# Side-chain changes in a minibinder against TrkA

The target is the RCK C-terminal domain of the potassium uptake protein TrkA from Escherichia coli O6:H1.

Target sequence: VGVSSLRRGVAEAIEAVAHGDESTSRVVGRVIDEIKLPPGTIIGAVVRGNDVMIANDNLRIEQGDHVIMFLTDKKFITDVERLFQP

Starting design, 93 residues: MYRSLAEQAKRYAPDPRLGLEFARELYEFVAFRSKDPEVQAFALENARRLRRELGGSDDLAAAAERYRSRKSDSKDEDIRAIRDIFRKYGLID

The two are predicted to dock like this:
Amino acid sequence: VGVSSLRRGVAEAIEAVAHGDESTSRVVGRVIDEIKLPPGTIIGAVVRGNDVMIANDNLRIEQGDHVIMFLTDKKFITDVERLFQP
Amino acid sequence: MYRSLAEQAKRYAPDPRLGLEFARELYEFVAFRSKDPEVQAFALENARRLRRELGGSDDLAAAAERYRSRKSDSKDEDIRAIRDIFRKYGLID
């Protein structure tokens, strides 16, 4: 039986590492506003090297960034994973 | 189009108030863990704004003590702490 409640584990935290470069990646080199995230996907924070920052629409994703996201709908997990693959 | 953490959390959380509390906590975490003054200032400004919106004091001393005093410099610890914040507000299991 399917559970559609957002509170009952429908939401998931995903860490994706931005691999590749501007020519091979859909995210490296782009500011967050340019990235087409699935509905209900929230970028909470970006960890770059040993530092942490809040995502905003002017933050440009760089190779090696750890993008920490909250997904309100688990059905989009594979779409998000694919977005971060070169 | 600009997508602030607070607006997204409010829109998509099961309870808009929980979304704002989540965003406030994450801004506080970044404000006191970031090594970049511009990131610190941005996060502080938003944390104070959300505290006022939520009806609380904008005094961040407790948050500063909680996050600045942590001695971890490791990327993995910060990622885990962020995930713990997600869990604290019922956004994940």
């Amino acid at each position: 039986v399917g559970v559609s409640s957002l509170r009952r584990g429908v939401a998931e935290a995903i860490e994706a590492v931005a691999h590749g470069d501007e020519s091979t990646s859909r995210v490296v080199g782009r500011v967050i506003d340019e990235i087409k995230l699935p509905p209900g996907t929230i970028i909470g924070a970006v960890v770059r090297g040993n530092d942490v920052m809040i995502a905003n629409d002017n933050l440009r994703i760089e190779q090696g960034d750890h993008v920490i996201m909250f997904l309100t709908d688990k059905k989009f997990i594979t779409d998000v994973e694919r977005l971060f693959q070169p | 189009m600009y997508r602030s953490l607070a607006e997204q959390a409010k829109r998509y959380a099961p309870d808009p108030r929980l979304g704002l509390e989540f965003a406030r906590e994450l801004y506080e975490f970044v404000a006191f863990r970031s090594k970049d003054p511009e990131v610190q200032a941005f996060a502080l400004e938003n944390a104070r704004r959300l505290r006022r919106e939520l009806g609380g004091s904008d005094d961040l001393a407790a948050a500063a003590e909680r996050y600045r005093s942590r001695k971890s410099d490791s990327k993995d610890e910060d990622i885990r702490a962020i995930r713990d914040i997600f869990r604290k507000y019922g956004l994940i299991d």

All structures and binding effects here are computed, not measured.

Binder helix 2 lies across target Gly44 and Val52 to Ile54, and the following loop hydrogen-bonds to target Asn50, Asp51 and Val52. Helix 1 covers target Ile42, helix 3 meets target Met53 and Asn56, and helix 5 rests on strands carrying target Val47, Ile68 and Phe70. Each variant is made from, and compared with, the best design so far, called the template.

## 1. p.Tyr27Met

Predicted binding is reduced. Binder Tyr27 rests against target Ile54, whereas the methionine variant cannot be placed reliably. A broad, rigid ring may cover this hydrophobic side chain better than a flexible one.

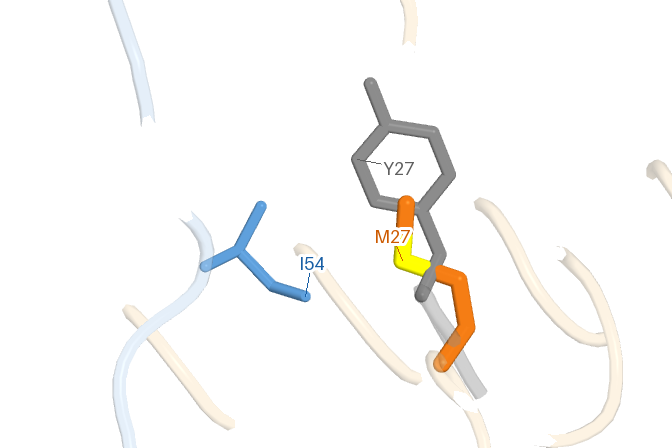
Close-up of p.Tyr27Met, with the old side chain gray, the new one orange and target Ile54 blue. These views use one predicted model apiece and draw its polar contacts as dashes; the text counts only contacts that most of the models share.

## 2. p.Val30Tyr

This change reduces predicted binding. Binder Val30 sits against target Val52, Met53 and Ile54, and tyrosine leaves the binding geometry uncertain. The ring is probably too large for the space.

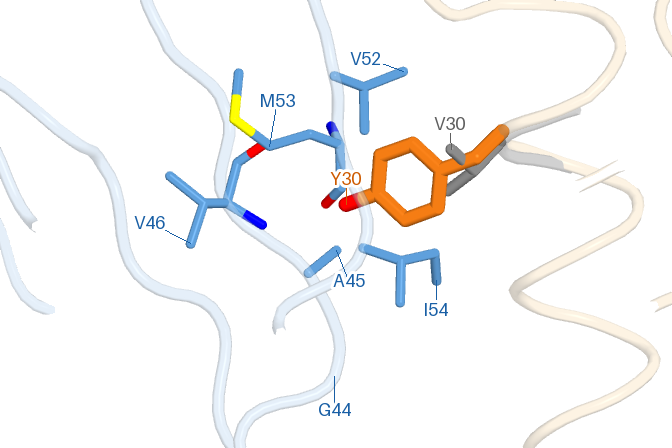
The p.Val30Tyr variant laid onto the template's pose, near target Val52, Met53 and Ile54.

## 3. p.Leu26His

Histidine gives reduced predicted binding. Binder Leu26 contacts target Gly44 and Ile54, but no dependable arrangement emerges for the variant. A polar ring may suit this nonpolar spot poorly in both shape and chemistry.

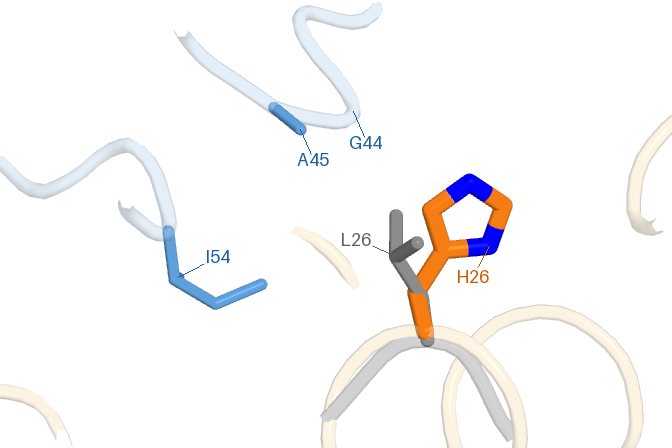
The p.Leu26His change beside target Gly44, Ala45 and Ile54.

## 4. p.Asp78Leu

Predicted binding is greatly improved. On helix 5, binder Asp78 only grazes target Val52, while leucine settles against target Val47, Asn50, Asp51 and Val52. The backbone of binder Lys75 also gains a hydrogen bond to target Asn50. Leucine likely helps by covering the two valines and removing a charge that is costly to bury near another aspartate. This variant becomes the template.

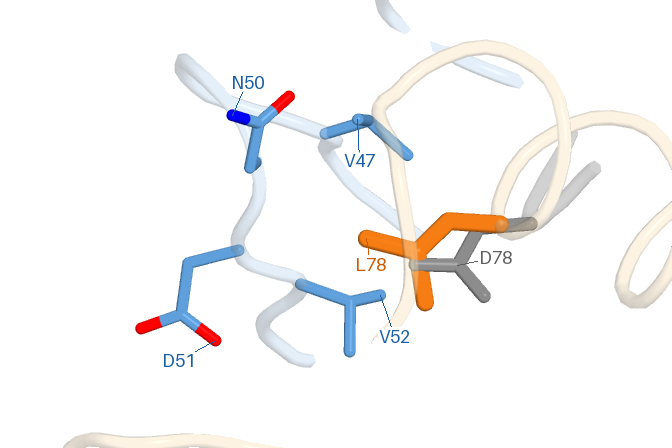
The p.Asp78Leu change among target Val47, Asn50, Asp51 and Val52.

## 5. p.Asp73Met

Predicted binding is essentially unchanged, and the template keeps aspartate. Either side chain in this binder loop merely brushes target Asn50, so methionine seems to have little to cover. Binder Ser34 gains a hydrogen bond to the target Val52 backbone, without evident benefit.

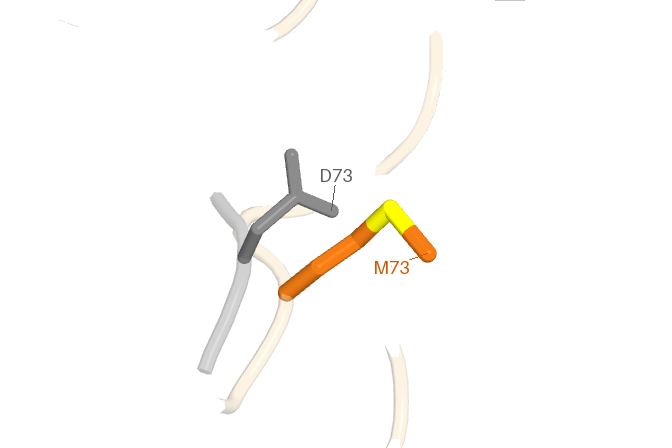
The p.Asp73Met change, with no target residue close enough to draw.

## 6. p.Phe29Ser

The result is a large reduction in predicted binding. Binder Phe29 leans on target Val52, and with serine the complex cannot be modelled with confidence. A small hydroxyl side chain presumably cannot replace the ring's hydrophobic cover.

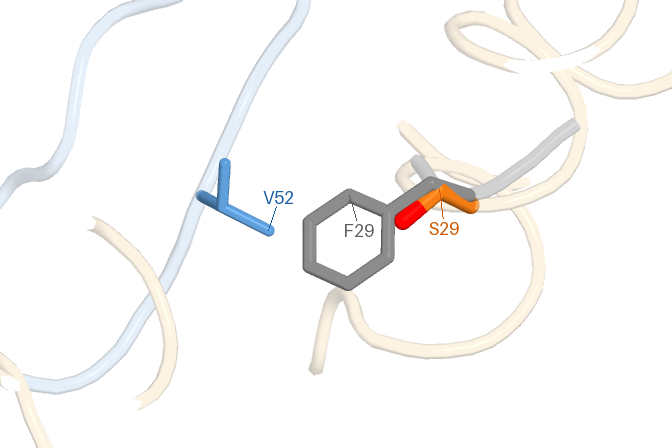
The p.Phe29Ser change next to target Val52.

## 7. p.Ile82Tyr

Here predicted binding is sharply reduced. Binder Ile82 meets target Ile68, while the tyrosine variant has no trustworthy placement. Its long, polar-tipped ring may not fit between helix 5 and the target's strands.

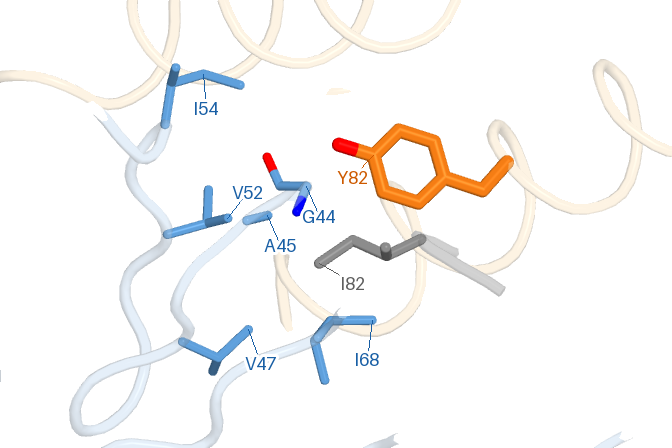
The p.Ile82Tyr variant laid onto the template's pose, near target Ala45, Val47 and Ile68.

## 8. p.Val39Met

Methionine improves predicted binding. From helix 3, binder Val39 reaches only target Met53, whereas Met39 also reaches target Ile54. The longer, flexible chain plausibly extends the hydrophobic contact. Elsewhere, the binder Met1 backbone gains a hydrogen bond to target Asp33, and binder Tyr2 loses one to the target Ile43 backbone. The template now carries p.Val39Met + p.Asp78Leu.

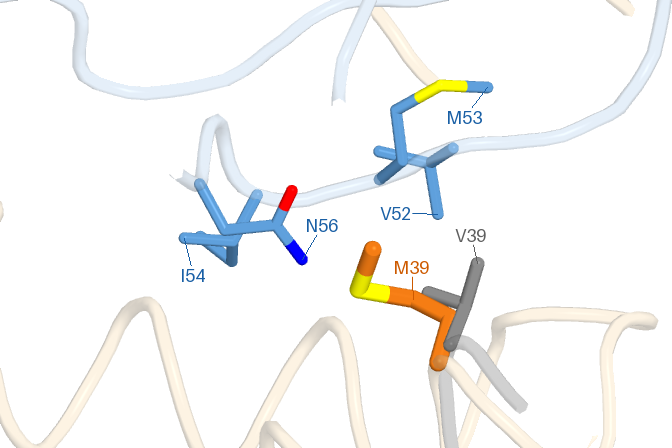
The p.Val39Met change with target Val52, Met53, Ile54 and Asn56.

## 9. p.Ser34Gln

Predicted binding is strongly reduced. In the template, binder Ser34 makes only marginal contact with target Asp51 and Val52. Glutamine hydrogen-bonds to the target Val52 backbone, but binder Lys35 loses its hydrogen bonds to target Asn50 and Asp51, and binder Met1 loses its bond to target Asp33. The larger residue appears to unsettle the loop.

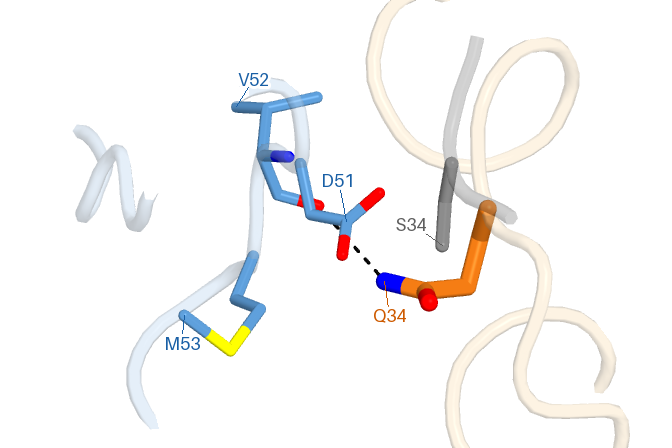
The p.Ser34Gln change alongside target Asp51, Val52 and Met53.

## 10. p.Val30Gly

Glycine leaves predicted binding about unchanged and is not carried forward. Packing against target Val52, Met53 and Ile54 shrinks to a faint touch on Ile54. Among other shifts, binder Leu26 picks up target Ile54 and binder Ser34 hydrogen-bonds to the target Val52 backbone, which may compensate. Taken with the tyrosine variant, this suggests that position 30 tolerates losing bulk better than gaining it.

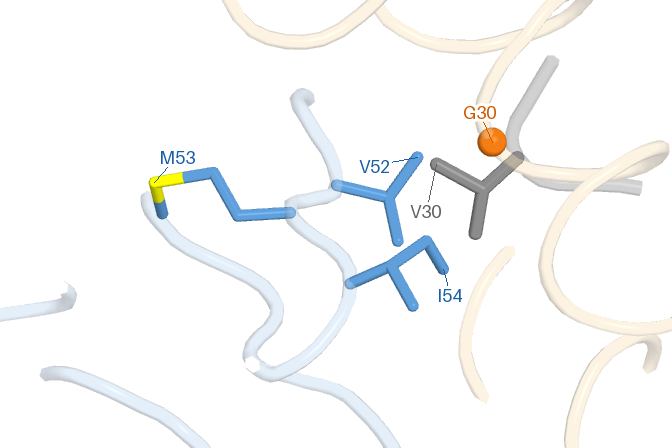
The p.Val30Gly change facing target Val52, Met53 and Ile54.

## 11. p.Tyr12Phe

Predicted binding is effectively unchanged, so tyrosine stays. Both rings contact target Ile42 and Thr72, and phenylalanine trades target Gly40 for Leu6 and Phe70. The hydroxyl seems dispensable on this largely nonpolar patch.

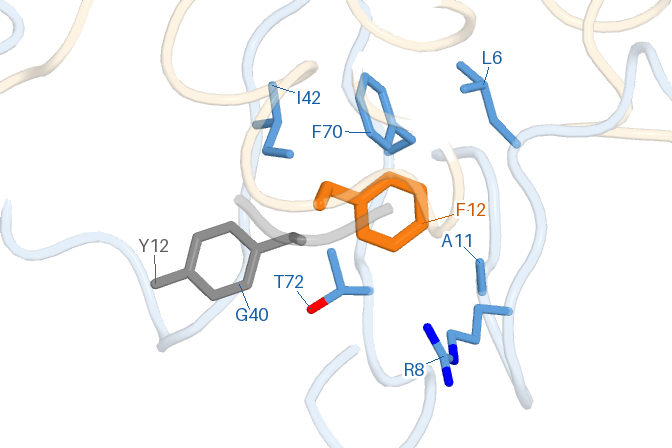
The p.Tyr12Phe change amid target Leu6, Gly40, Ile42, Phe70 and Thr72.

## 12. p.Leu91His

This variant shows reduced predicted binding. Binder Leu91 lies against target Leu6 and Phe70, while histidine contacts target Arg8 instead. Binder Pro14, Phe22 and Ile92 also lose target Arg8, Phe70 and Ala13, respectively. Uncovering the hydrophobic patch is the likely cost.

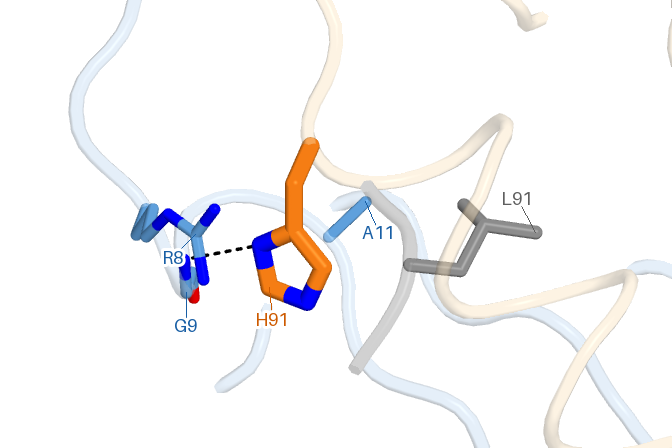
The p.Leu91His change, with the old binder laid onto the new pose, near target Arg8, Gly9 and Ala11.

## 13. p.Ser34Tyr

Tyrosine greatly reduces predicted binding. It lies along target Asp51, Val52 and Met53, making more contact than serine, yet the losses include the hydrogen bond from binder Lys35 to the target Asn50 backbone. Glutamine costs that same bond, suggesting that a small residue at position 34 keeps its neighbour in place.

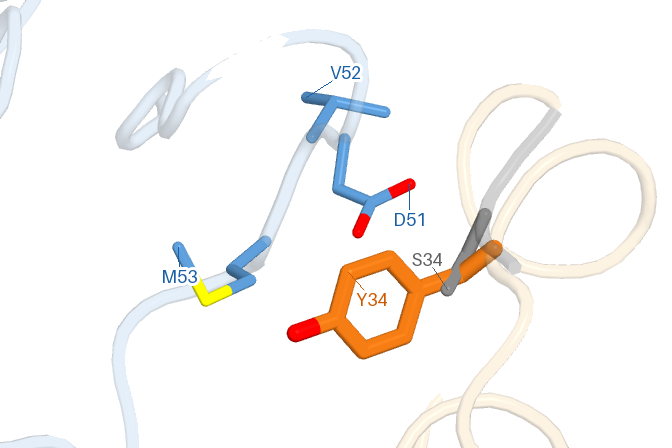
The p.Ser34Tyr change beside target Asp51, Val52 and Met53.

## 14. p.Pro14Trp

Predicted binding stays much the same, and proline is retained. Binder Pro14 touches target Leu6 and Arg8, and tryptophan keeps only Arg8. The big ring apparently finds no additional useful surface from this loop.

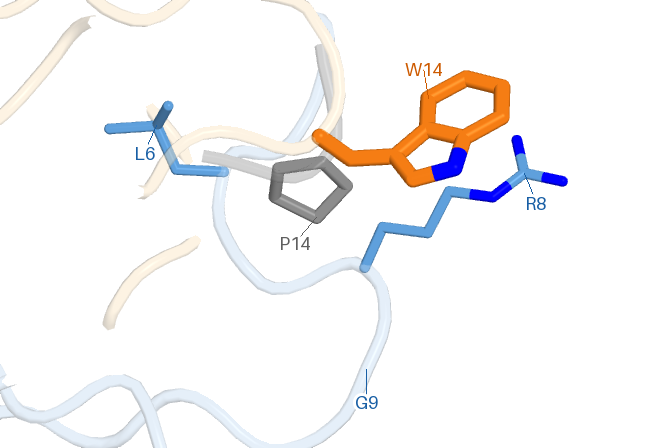
The p.Pro14Trp change near target Leu6, Arg8 and Gly9.

## 15. p.Leu26Phe

A steep reduction in predicted binding follows. The side chain's contact moves from target Gly44 to Ala45. Binder Val30 loses target Met53, binder Phe42 loses target Asn56, and binder Pro14 shifts from target Arg8 to Val10. Since histidine also lowers predicted binding, shape probably matters here beyond hydrophobicity, and a ring may push the binder out of position.

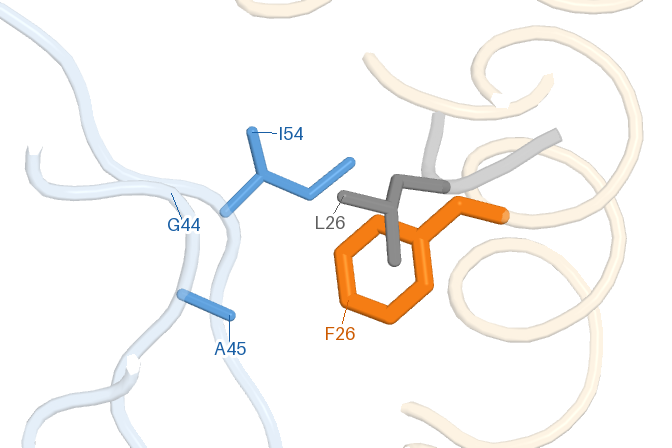
The p.Leu26Phe change with target Gly44, Ala45 and Ile54.

## 16. p.Gln8His

Predicted binding is reduced. Both residues rest on target Ile42 from helix 1, and binder Leu26 gains contact with target Ile54. These contacts do not explain the decline.

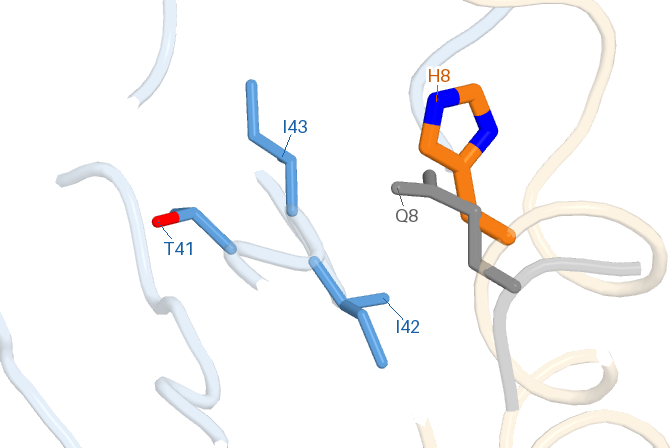
The p.Gln8His change by target Thr41, Ile42 and Ile43.

## 17. p.Ile82Leu

Leucine reduces predicted binding. It contacts target Ala45 in place of Ile68, and binder Phe86 loses target Met69 and Phe70. A new backbone hydrogen bond between binder Leu91 and target Ala13 does not appear to make up for this. With tyrosine also disfavored, isoleucine's particular branching may be what seats helix 5.

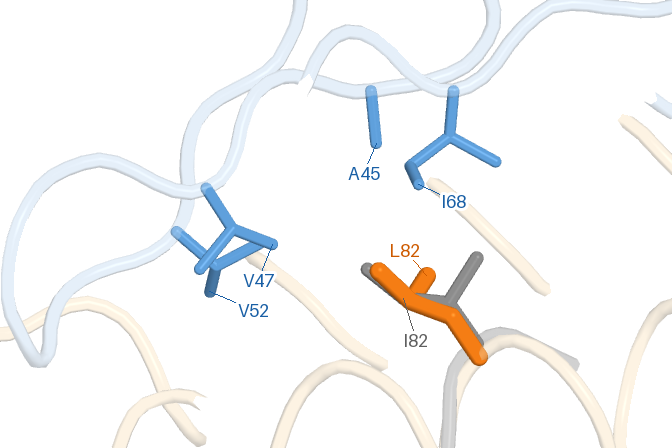
The p.Ile82Leu change among target Ala45, Val47, Val52 and Ile68.

## The final design

The best design is p.Val39Met + p.Asp78Leu. Its predicted binding is greatly improved over the start, and its interface is modelled with confidence.

Final sequence: MYRSLAEQAKRYAPDPRLGLEFARELYEFVAFRSKDPEMQAFALENARRLRRELGGSDDLAAAAERYRSRKSDSKDELIRAIRDIFRKYGLID

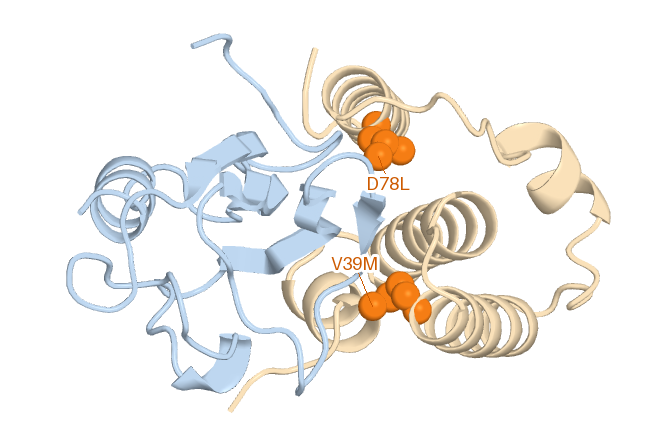
The whole final complex, with the target pale blue, the binder pale orange and the side chains from p.Val39Met + p.Asp78Leu as orange spheres.

## What this target wants from a binder

The predictions favor well-fitted hydrophobic cover over target Val47 and Val52 to Ile54. On the binder, that means leucine rather than aspartate at 78, methionine's reach at 39, and aromatic rings at 27 and 29. They also favor binder Leu26 over target Gly44, binder Ile82 on target Ile68, and binder Leu91 on target Leu6 and Phe70. Among polar binder residues, Gln8 is preferred to histidine, and a small Ser34 appears to let Lys35 keep its hydrogen bonds.

The predictions argue against rings at binder positions 26, 30, 82 and 91, bulk at 34, and even leucine at 82. Glycine at 30, phenylalanine at 12, tryptophan at 14 and methionine at 73 are tolerated without predicted gain.